Researcher: The target is a PadR-like family transcriptional regulator from Pseudomonadota, with this sequence: MKQIADYTDRSYWQGTIKMSLSKFFVLCVLHRKPMHGYEVVQAVEKTTNGCCSPSEGTVYPVLNEFEAGGYLTSHPEVVQGRQRKVYELTNKGRDAFRVATEAWMDVTQHILASRDATQTRTASSTTPVPQPQGKACCE

The starting design is a 63-residue minibinder: SEPDAGLSPAEKRRLREIREAWTEFLIADGESPARARRIARQFADFLRDYARENGVSILVVVQ

This is the structural model for those sequences.
């Protein structure tokens, strides 16, 4: 059992974000059409230009997880004498795609809001304003 | 073909803001600037296409 995560540790967030994006892009490419596993790897690599590398080491575990959960089905197809799997979203998988899309839209709103907050000037600009004109001799 | 065809100036600006915000976020997360820009563009393109497919404006999808 692992220790409680240190959420101030950048590496915690970096790994989580990349894995979540990889899962999302697998759903994105399969949403468009059924694909062989190799084609999914290529499509995700092209989409991310290798940012979620290693693509095979990331994509195949995601395919297996989604299939085990009923989000994908696969069927064999023989190509040049080799048996390959063709993966396809189930209705549950299409629903997961819709939910994931909405979640990433919410994340996008948060990123935009955080960017605005980071651009807010600090309160260190504390130059005094002119004093009220209460007494003429207080100069 | 034409990725931004038929978008209003406000919608084009919003997509640019989304691309910029995601690019900055991903660079801060440790991605190279080139990779960050490509991922951000792909995600923004996905949101544009998603909005179009569902008959809504990108201004509504990401407020």
């Amino acid at each position: 059992m692992k220790q409680i995560a240190d959420y101030t540790d950048r590496s915690y967030w970096q790994g989580t974000i990349k894995m979540s994006l990889s899962k999302f892009f697998v759903l994105c490419v399969l949403h468009r059409k059924p694909m062989h596993g190799y084609e999914v790897v290529q499509a995700v690599e092209k989409t991310t230009n290798g940012c979620c590398s290693p693509s095979e080491g990331t994509v195949y575990p995601v395919l297996n997880e989604f299939e085990a959960g009923g989000y994908l089905t696969s069927h064999p197809e023989v190509v040049q004498g080799r048996q390959r799997k063709v993966y396809e979203l189930t209705n549950k998988g299409r629903d997961a795609f819709r939910v994931a899309t909405e979640a990433w839209m919410d994340v996008t709103q948060h990123i935009l809001a955080s960017r605005d907050a980071t651009q807010t000037r600090t309160a260190s600009s504390t130059t005094p304003v002119p004093q009220p004109q209460g007494k003429a001799c207080c100069e | 073909s034409e990725p931004d065809a038929g978008l209003s100036p406000a919608e084009k600006r919003r997509l640019r803001e989304i691309r910029e915000a995601w690019t900055e976020f991903l660079i801060a997360d440790g991605e190279s600037p080139a990779r960050a820009r490509r991922i951000a563009r792909q995600f923004a393109d996905f949101l544009r296409d998603y909005a179009r497919e569902n008959g809504v404006s990108i201004l509504v999808v990401v407020q």

How does it sit on the target?

Modeller: Its first helix lays Ile18, Trp22 and Phe25 against the target helix bearing Trp104, Thr108 and Ile111, while its Glu20 and Glu24 form salt bridges with target Arg115. From its second helix, Phe43, Phe46, Leu47 and Tyr50 cover a largely hydrophobic surface including target Phe24, Phe97 and Met105. Its tail also meets Met105, through Val61 and Val62. These structures, and every gain, loss or tie in binding, are computed rather than measured.

Researcher: With that as the working design, what about methionine in place of Phe25, glutamine in place of Glu31 and histidine in place of Val62?

Modeller: Computed binding goes down sharply. Binder Phe25 normally rests on target Ile17 and Ile111, Val62 on target Met105, Thr108 and Gln109, and Glu31 only grazes target Lys18. The mutant has no reliable pose, so disrupted packing is only an inference.

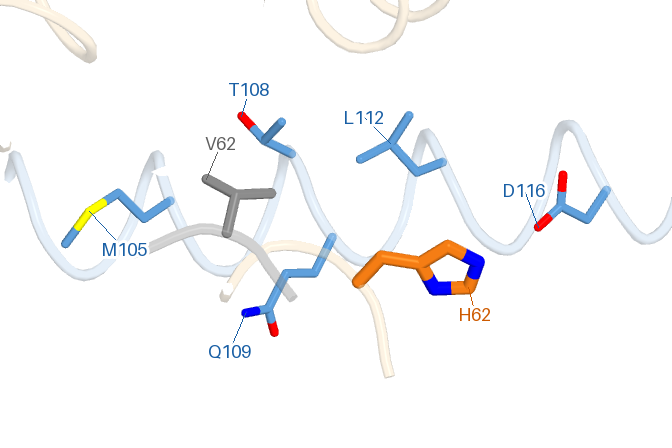
Histidine (orange) in place of Val62 (gray), overlaid on the earlier pose, with target residues including Met105, Thr108 and Gln109 in blue. In every panel, a dashed line is a polar contact in that particular model; the text counts only contacts that most of the models share.

Researcher: And phenylalanine in place of Tyr50, with glycine in place of Val62?

Modeller: The modelled interface deteriorates badly, leaving no trustworthy placement. Both original residues touch target Met105. One mutation removes a hydroxyl, the other removes a side chain and may loosen the tail; their effects cannot be separated.

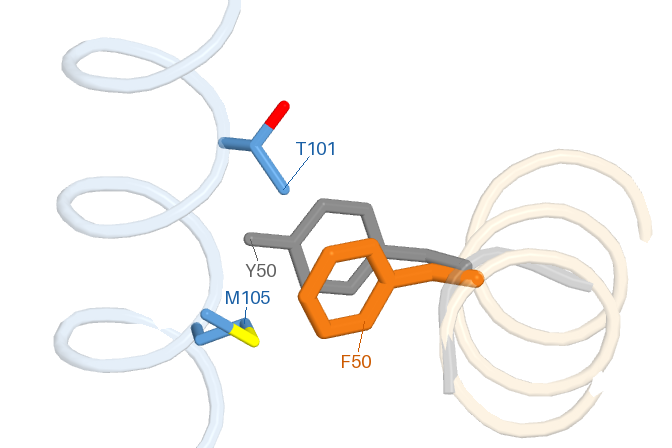
Phenylalanine in place of Tyr50, overlaid on the earlier pose beside target Thr101 and Met105.

Researcher: Alanine in place of Asp29, with glutamine in place of Arg38?

Modeller: Computed binding holds about level, and the working design stays. Asp29's backbone hydrogen bond with target Gln14 and Arg38's packing against target Asn49 give way to glancing contacts, suggesting neither is essential.

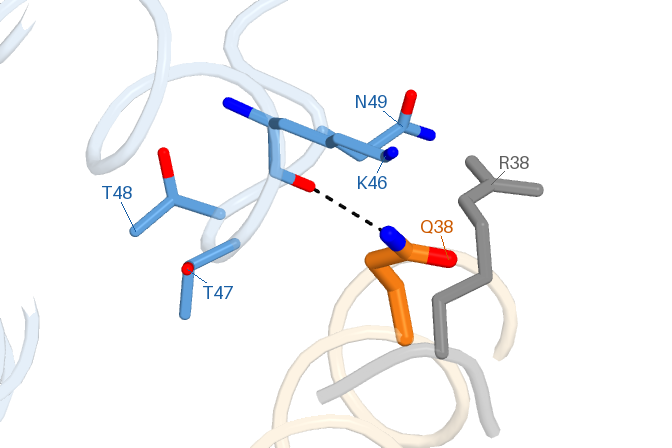
Glutamine in place of Arg38, near target Lys46, Thr47, Thr48 and Asn49.

Researcher: What does tyrosine in place of Val61 do?

Modeller: It is expected to reduce affinity greatly. Valine sits against target Met105, and a large, polar-tipped ring may not fit there, though the mutant's own contacts are uncertain.

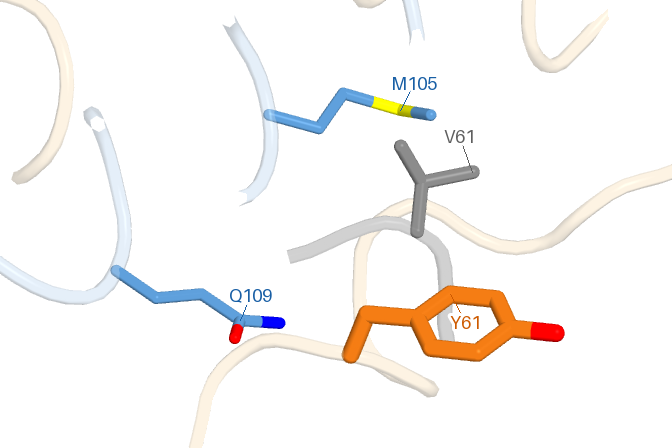
Tyrosine in place of Val61, overlaid on the earlier pose beside target Met105 and Gln109.

Researcher: Glutamate in place of Ala28?

Modeller: Computed binding goes down. The alanine has no consistent target partner and the mutant no dependable pose, so contacts do not explain this.

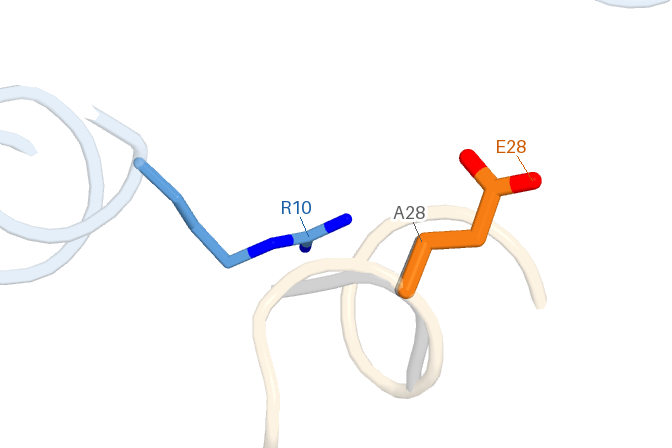
Glutamate in place of Ala28, overlaid on the earlier pose beside target Arg10.

Researcher: How about asparagine in place of Arg14 and histidine in place of Ile39?

Modeller: The modelled interface deteriorates severely. The originals merely brush target Leu112 and Thr48, respectively, and the mutant cannot be placed reliably. The binder's own helices might be disturbed, but that is conjecture.

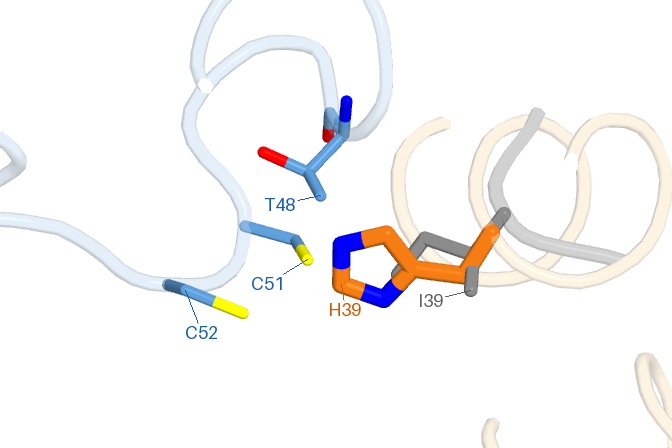
Histidine in place of Ile39, overlaid on the earlier pose beside target Thr48, Cys51 and Cys52.

Researcher: Arginine in place of Glu17, with leucine in place of both Arg38 and Phe43?

Modeller: Together they are expected to reduce affinity, and the pose becomes uncertain. Glu17 skims target Leu112 and Arg115, Arg38 meets target Asn49, and Phe43 lies against target Phe24 and Trp104. Lost aromatic packing or repulsion from Arg115 could contribute.

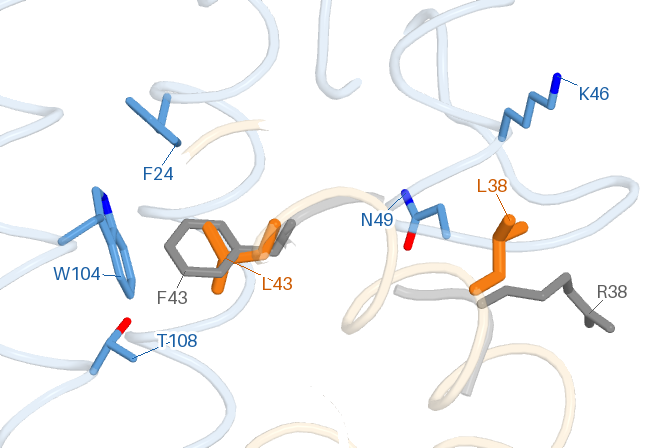
Leucine in place of Phe43 and Arg38, near target Phe24, Asn49 and Trp104.

Researcher: Tyrosine in place of Ile18?

Modeller: Computed binding goes down steeply, with no credible pose. Isoleucine nestles against target Thr108, where there may be too little room for a ring.

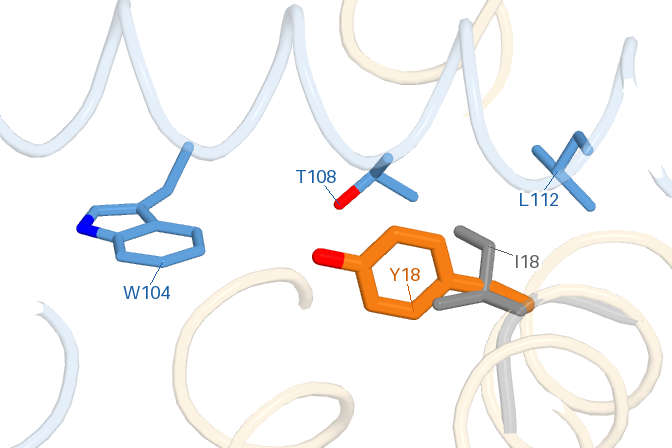
Tyrosine in place of Ile18, overlaid on the earlier pose beside target Trp104, Thr108 and Leu112.

Researcher: What about isoleucine in place of Phe25 and methionine in place of Glu31?

Modeller: The modelled interface deteriorates greatly, and the new contacts are unresolved. Glu31 hardly engages the target, so the likelier cause is losing the ring that spans target Ile17 and Ile111.

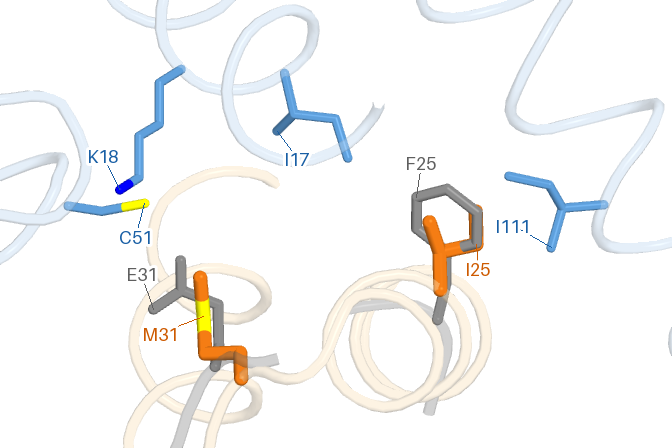
Isoleucine in place of Phe25 and methionine in place of Glu31, near target Ile17, Lys18 and Ile111.

Researcher: Asparagine in place of Gln63?

Modeller: Computed binding is essentially unchanged. Either amide just grazes target Gln109. Contacts appear elsewhere, including binder Ile39 against target Phe25, without evident benefit, and the mutation is not kept.

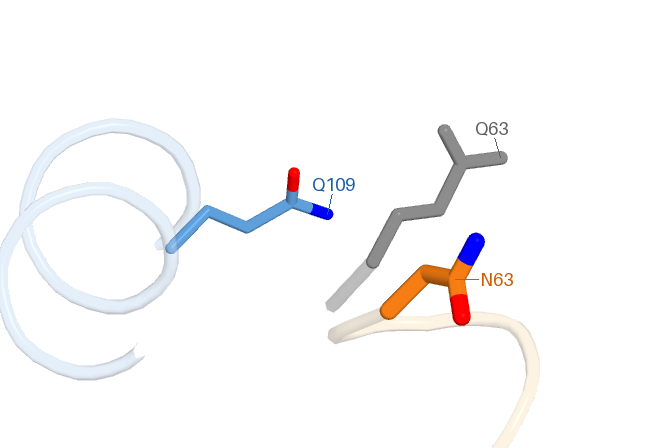
Asparagine in place of Gln63, near target Gln109.

Researcher: Isoleucine in place of Phe43, with leucine in place of Gln63?

Modeller: This pair is expected to reduce affinity substantially, and gives no reliable pose. Since Gln63 is peripheral, a gap beside target Phe24 and Trp104 seems plausible with these binder neighbours, though neither mutation is isolated.

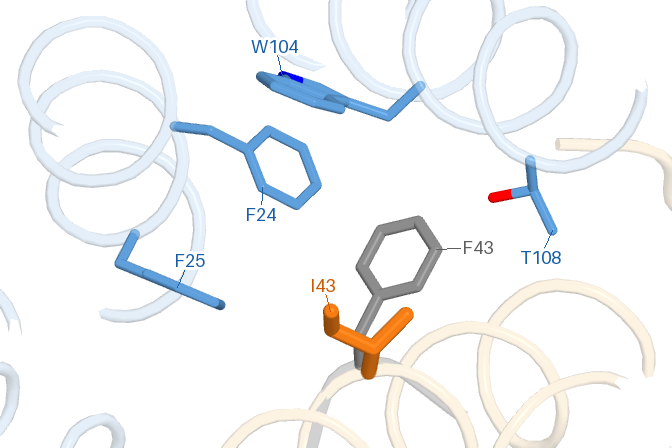
Isoleucine in place of Phe43, overlaid on the earlier pose beside target Phe24, Phe25 and Trp104.

Researcher: And histidine in place of Trp22?

Modeller: Computed binding goes far down. Tryptophan covers target Trp104, Val107 and Ile111 while hydrogen bonding to Thr108. The mutant's placement is uncertain, but a smaller, more polar ring probably cannot do both jobs.

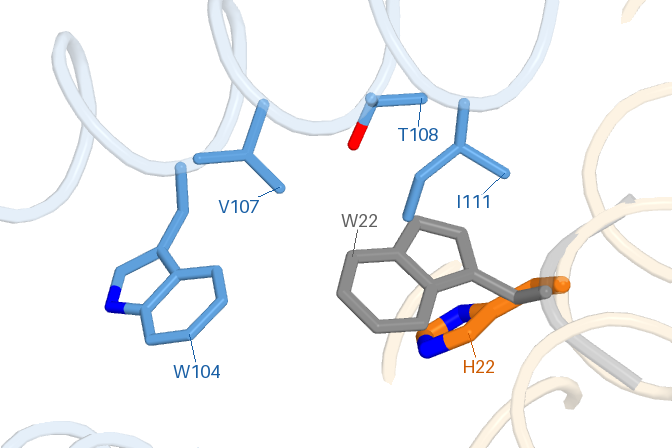
Histidine in place of Trp22, overlaid on the earlier pose beside target Trp104, Val107, Thr108 and Ile111.

Researcher: Leucine in place of Phe25, asparagine in place of Asp29 and methionine in place of Gln42?

Modeller: The modelled interface deteriorates sharply, without a dependable pose. The originals contact target Ile17 and Ile111, Gln14, and Thr47, respectively. Losing the binder's Phe25 is again a suspect. The starting sequence remains the working design.

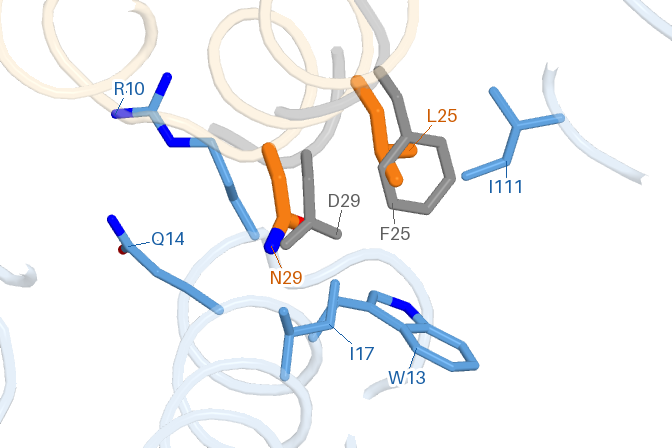
Asparagine in place of Asp29 and leucine in place of Phe25, near target Gln14, Ile17 and Ile111.

Researcher: Asparagine in place of Asp29, with phenylalanine in place of Leu47?

Modeller: Computed binding goes up, and both mutations enter the working design. Asn29 retains the backbone hydrogen bond with target Gln14. Where leucine meets only target Met105, Phe47 also reaches Trp104 and Thr108, and binder Phe43 picks up target Leu21. Broader hydrophobic coverage is a plausible reason, although asparagine may contribute.

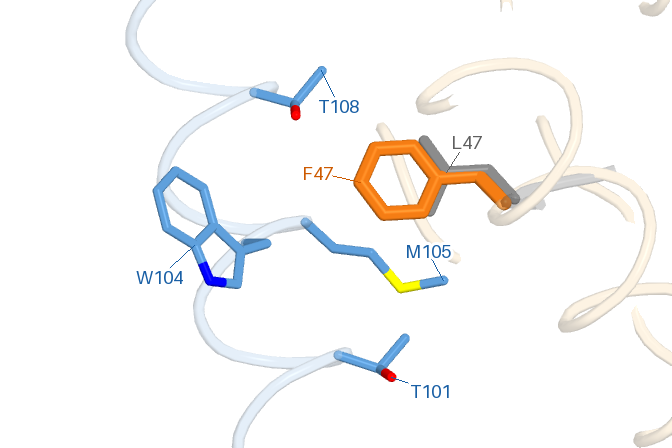
Phenylalanine in place of Leu47, near target Trp104, Met105 and Thr108.

Researcher: What does leucine in place of Val61 do?

Modeller: It is expected to enhance affinity greatly, and is carried forward. Both residues lie against target Met105, so the contacts alone do not explain the gain. Leucine's extra reach may give a snugger fit without tyrosine's bulk, apparently outweighing a new approach between like charges, binder Arg35 and target Lys18.

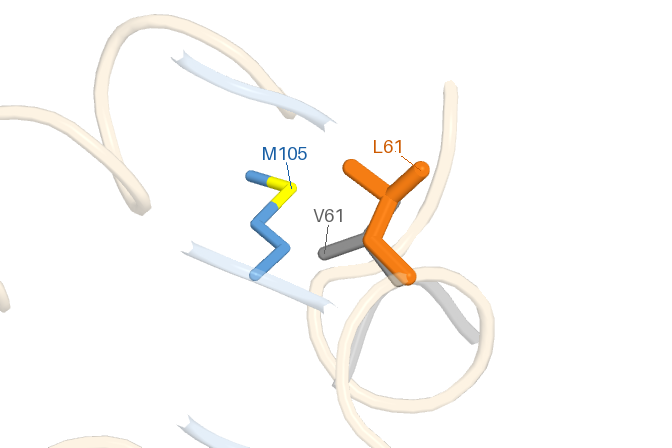
Leucine in place of Val61, near target Met105.

Researcher: Tryptophan in place of Glu24, isoleucine in place of Phe43 and threonine in place of Phe46?

Modeller: The modelled interface improves, and this becomes the working design. Trp24 gives up the salt bridge with target Arg115 but spreads across Ile111, Ser114 and Arg115. Binder Phe43, by now touching target Leu21, Phe24, Phe25 and Trp104, yields to an isoleucine touching only target Phe25. Position 46 keeps target Cys28 and trades target Phe25 and Arg32 for Phe97.

Ile43 also appears in an earlier mutant that fares badly. Perhaps it is tolerated now because Phe47 covers target Trp104, but no single mutation can take the credit.

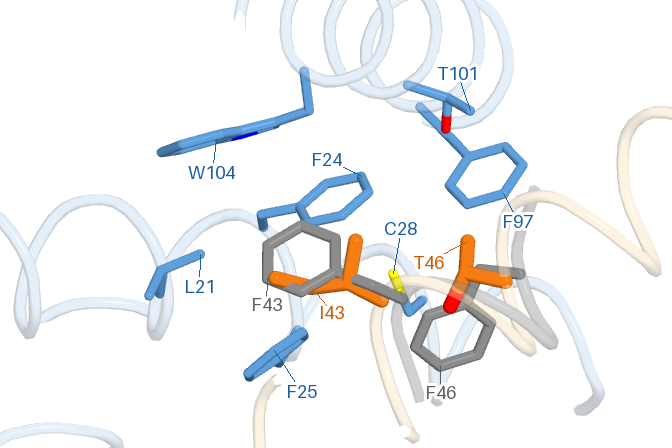
Threonine in place of Phe46 and isoleucine in place of Phe43, near target Phe25, Cys28, Phe97 and Trp104.

Researcher: Arginine in place of Lys12, glutamate in place of Trp24 and arginine in place of Thr46?

Modeller: Computed binding goes down, so none is kept. Position 12 has no lasting target contact either way. Glu24 regains the salt bridge with target Arg115 but loses Ile111 and Ser114, while Arg46 adds target Phe24 and a hydrogen bond to Thr101. The added polar bonds may not repay the loss of tryptophan's broad face.

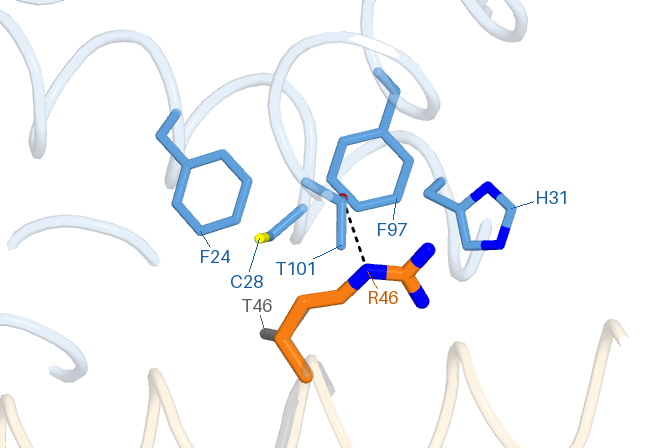
Arginine in place of Thr46, near target Phe24, Cys28, Phe97 and Thr101.

Researcher: Leucine in place of Phe25, with arginine in place of Thr46?

Modeller: The modelled interface deteriorates severely, and the working design stands. Leu25 still meets target Ile111, and Arg46 target Cys28 and Phe97. However, binder Trp22 loses target Val107, and binder Gln63 its backbone hydrogen bond with target Gln109. The phenyl ring may help seat the first helix, though arginine could share the blame.

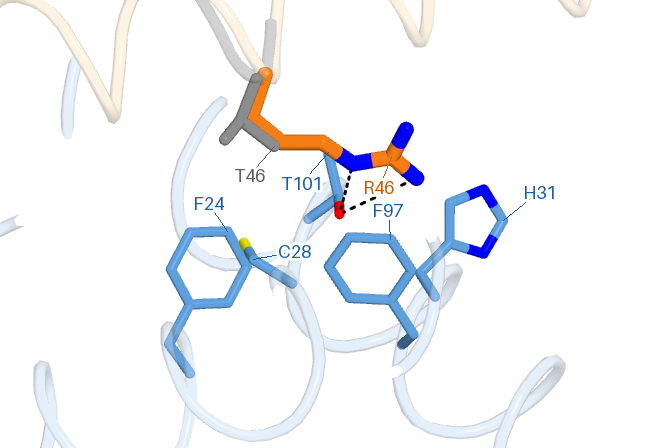
Arginine in place of Thr46, with target Cys28, His31 and Phe97 among the residues shown.

Researcher: Which design comes out best overall?

Modeller: The one carrying Trp24, Asn29, Ile43, Thr46, Phe47 and Leu61. Its interface is confidently modelled, and its computed binding is far above the start: SEPDAGLSPAEKRRLREIREAWTWFLIANGESPARARRIARQIADTFRDYARENGVSILVLVQ

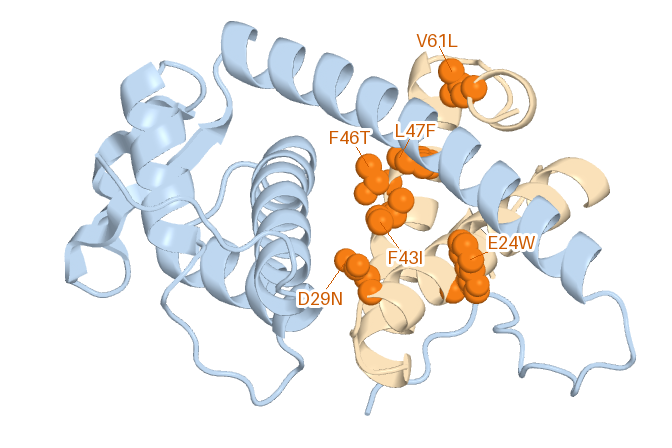
The final complex, with the target pale blue, the binder pale orange and side chains that differ from the start as orange spheres.

Researcher: So what does this target want from a binder?

Modeller: The predictions favor close hydrophobic coverage of the target helix running from Thr101 to Arg115. On the binder, that means tryptophan at 22, phenylalanine at 25, isoleucine at 18 and leucine at 61 against target Met105. Phenylalanine at 47 and tryptophan at 24 also look favorable, though their evidence, like that for 25, comes from combined mutations. Binder Tyr50 and Val62 complete the cover around Met105, and smaller residues at 43 and 46 are accommodated alongside Trp24, Phe47 and Leu61.

The predictions argue against tyrosine at 18 or 61, histidine at 22, glutamate at 28 and, less directly, nonaromatic residues at 25 or arginine at 46.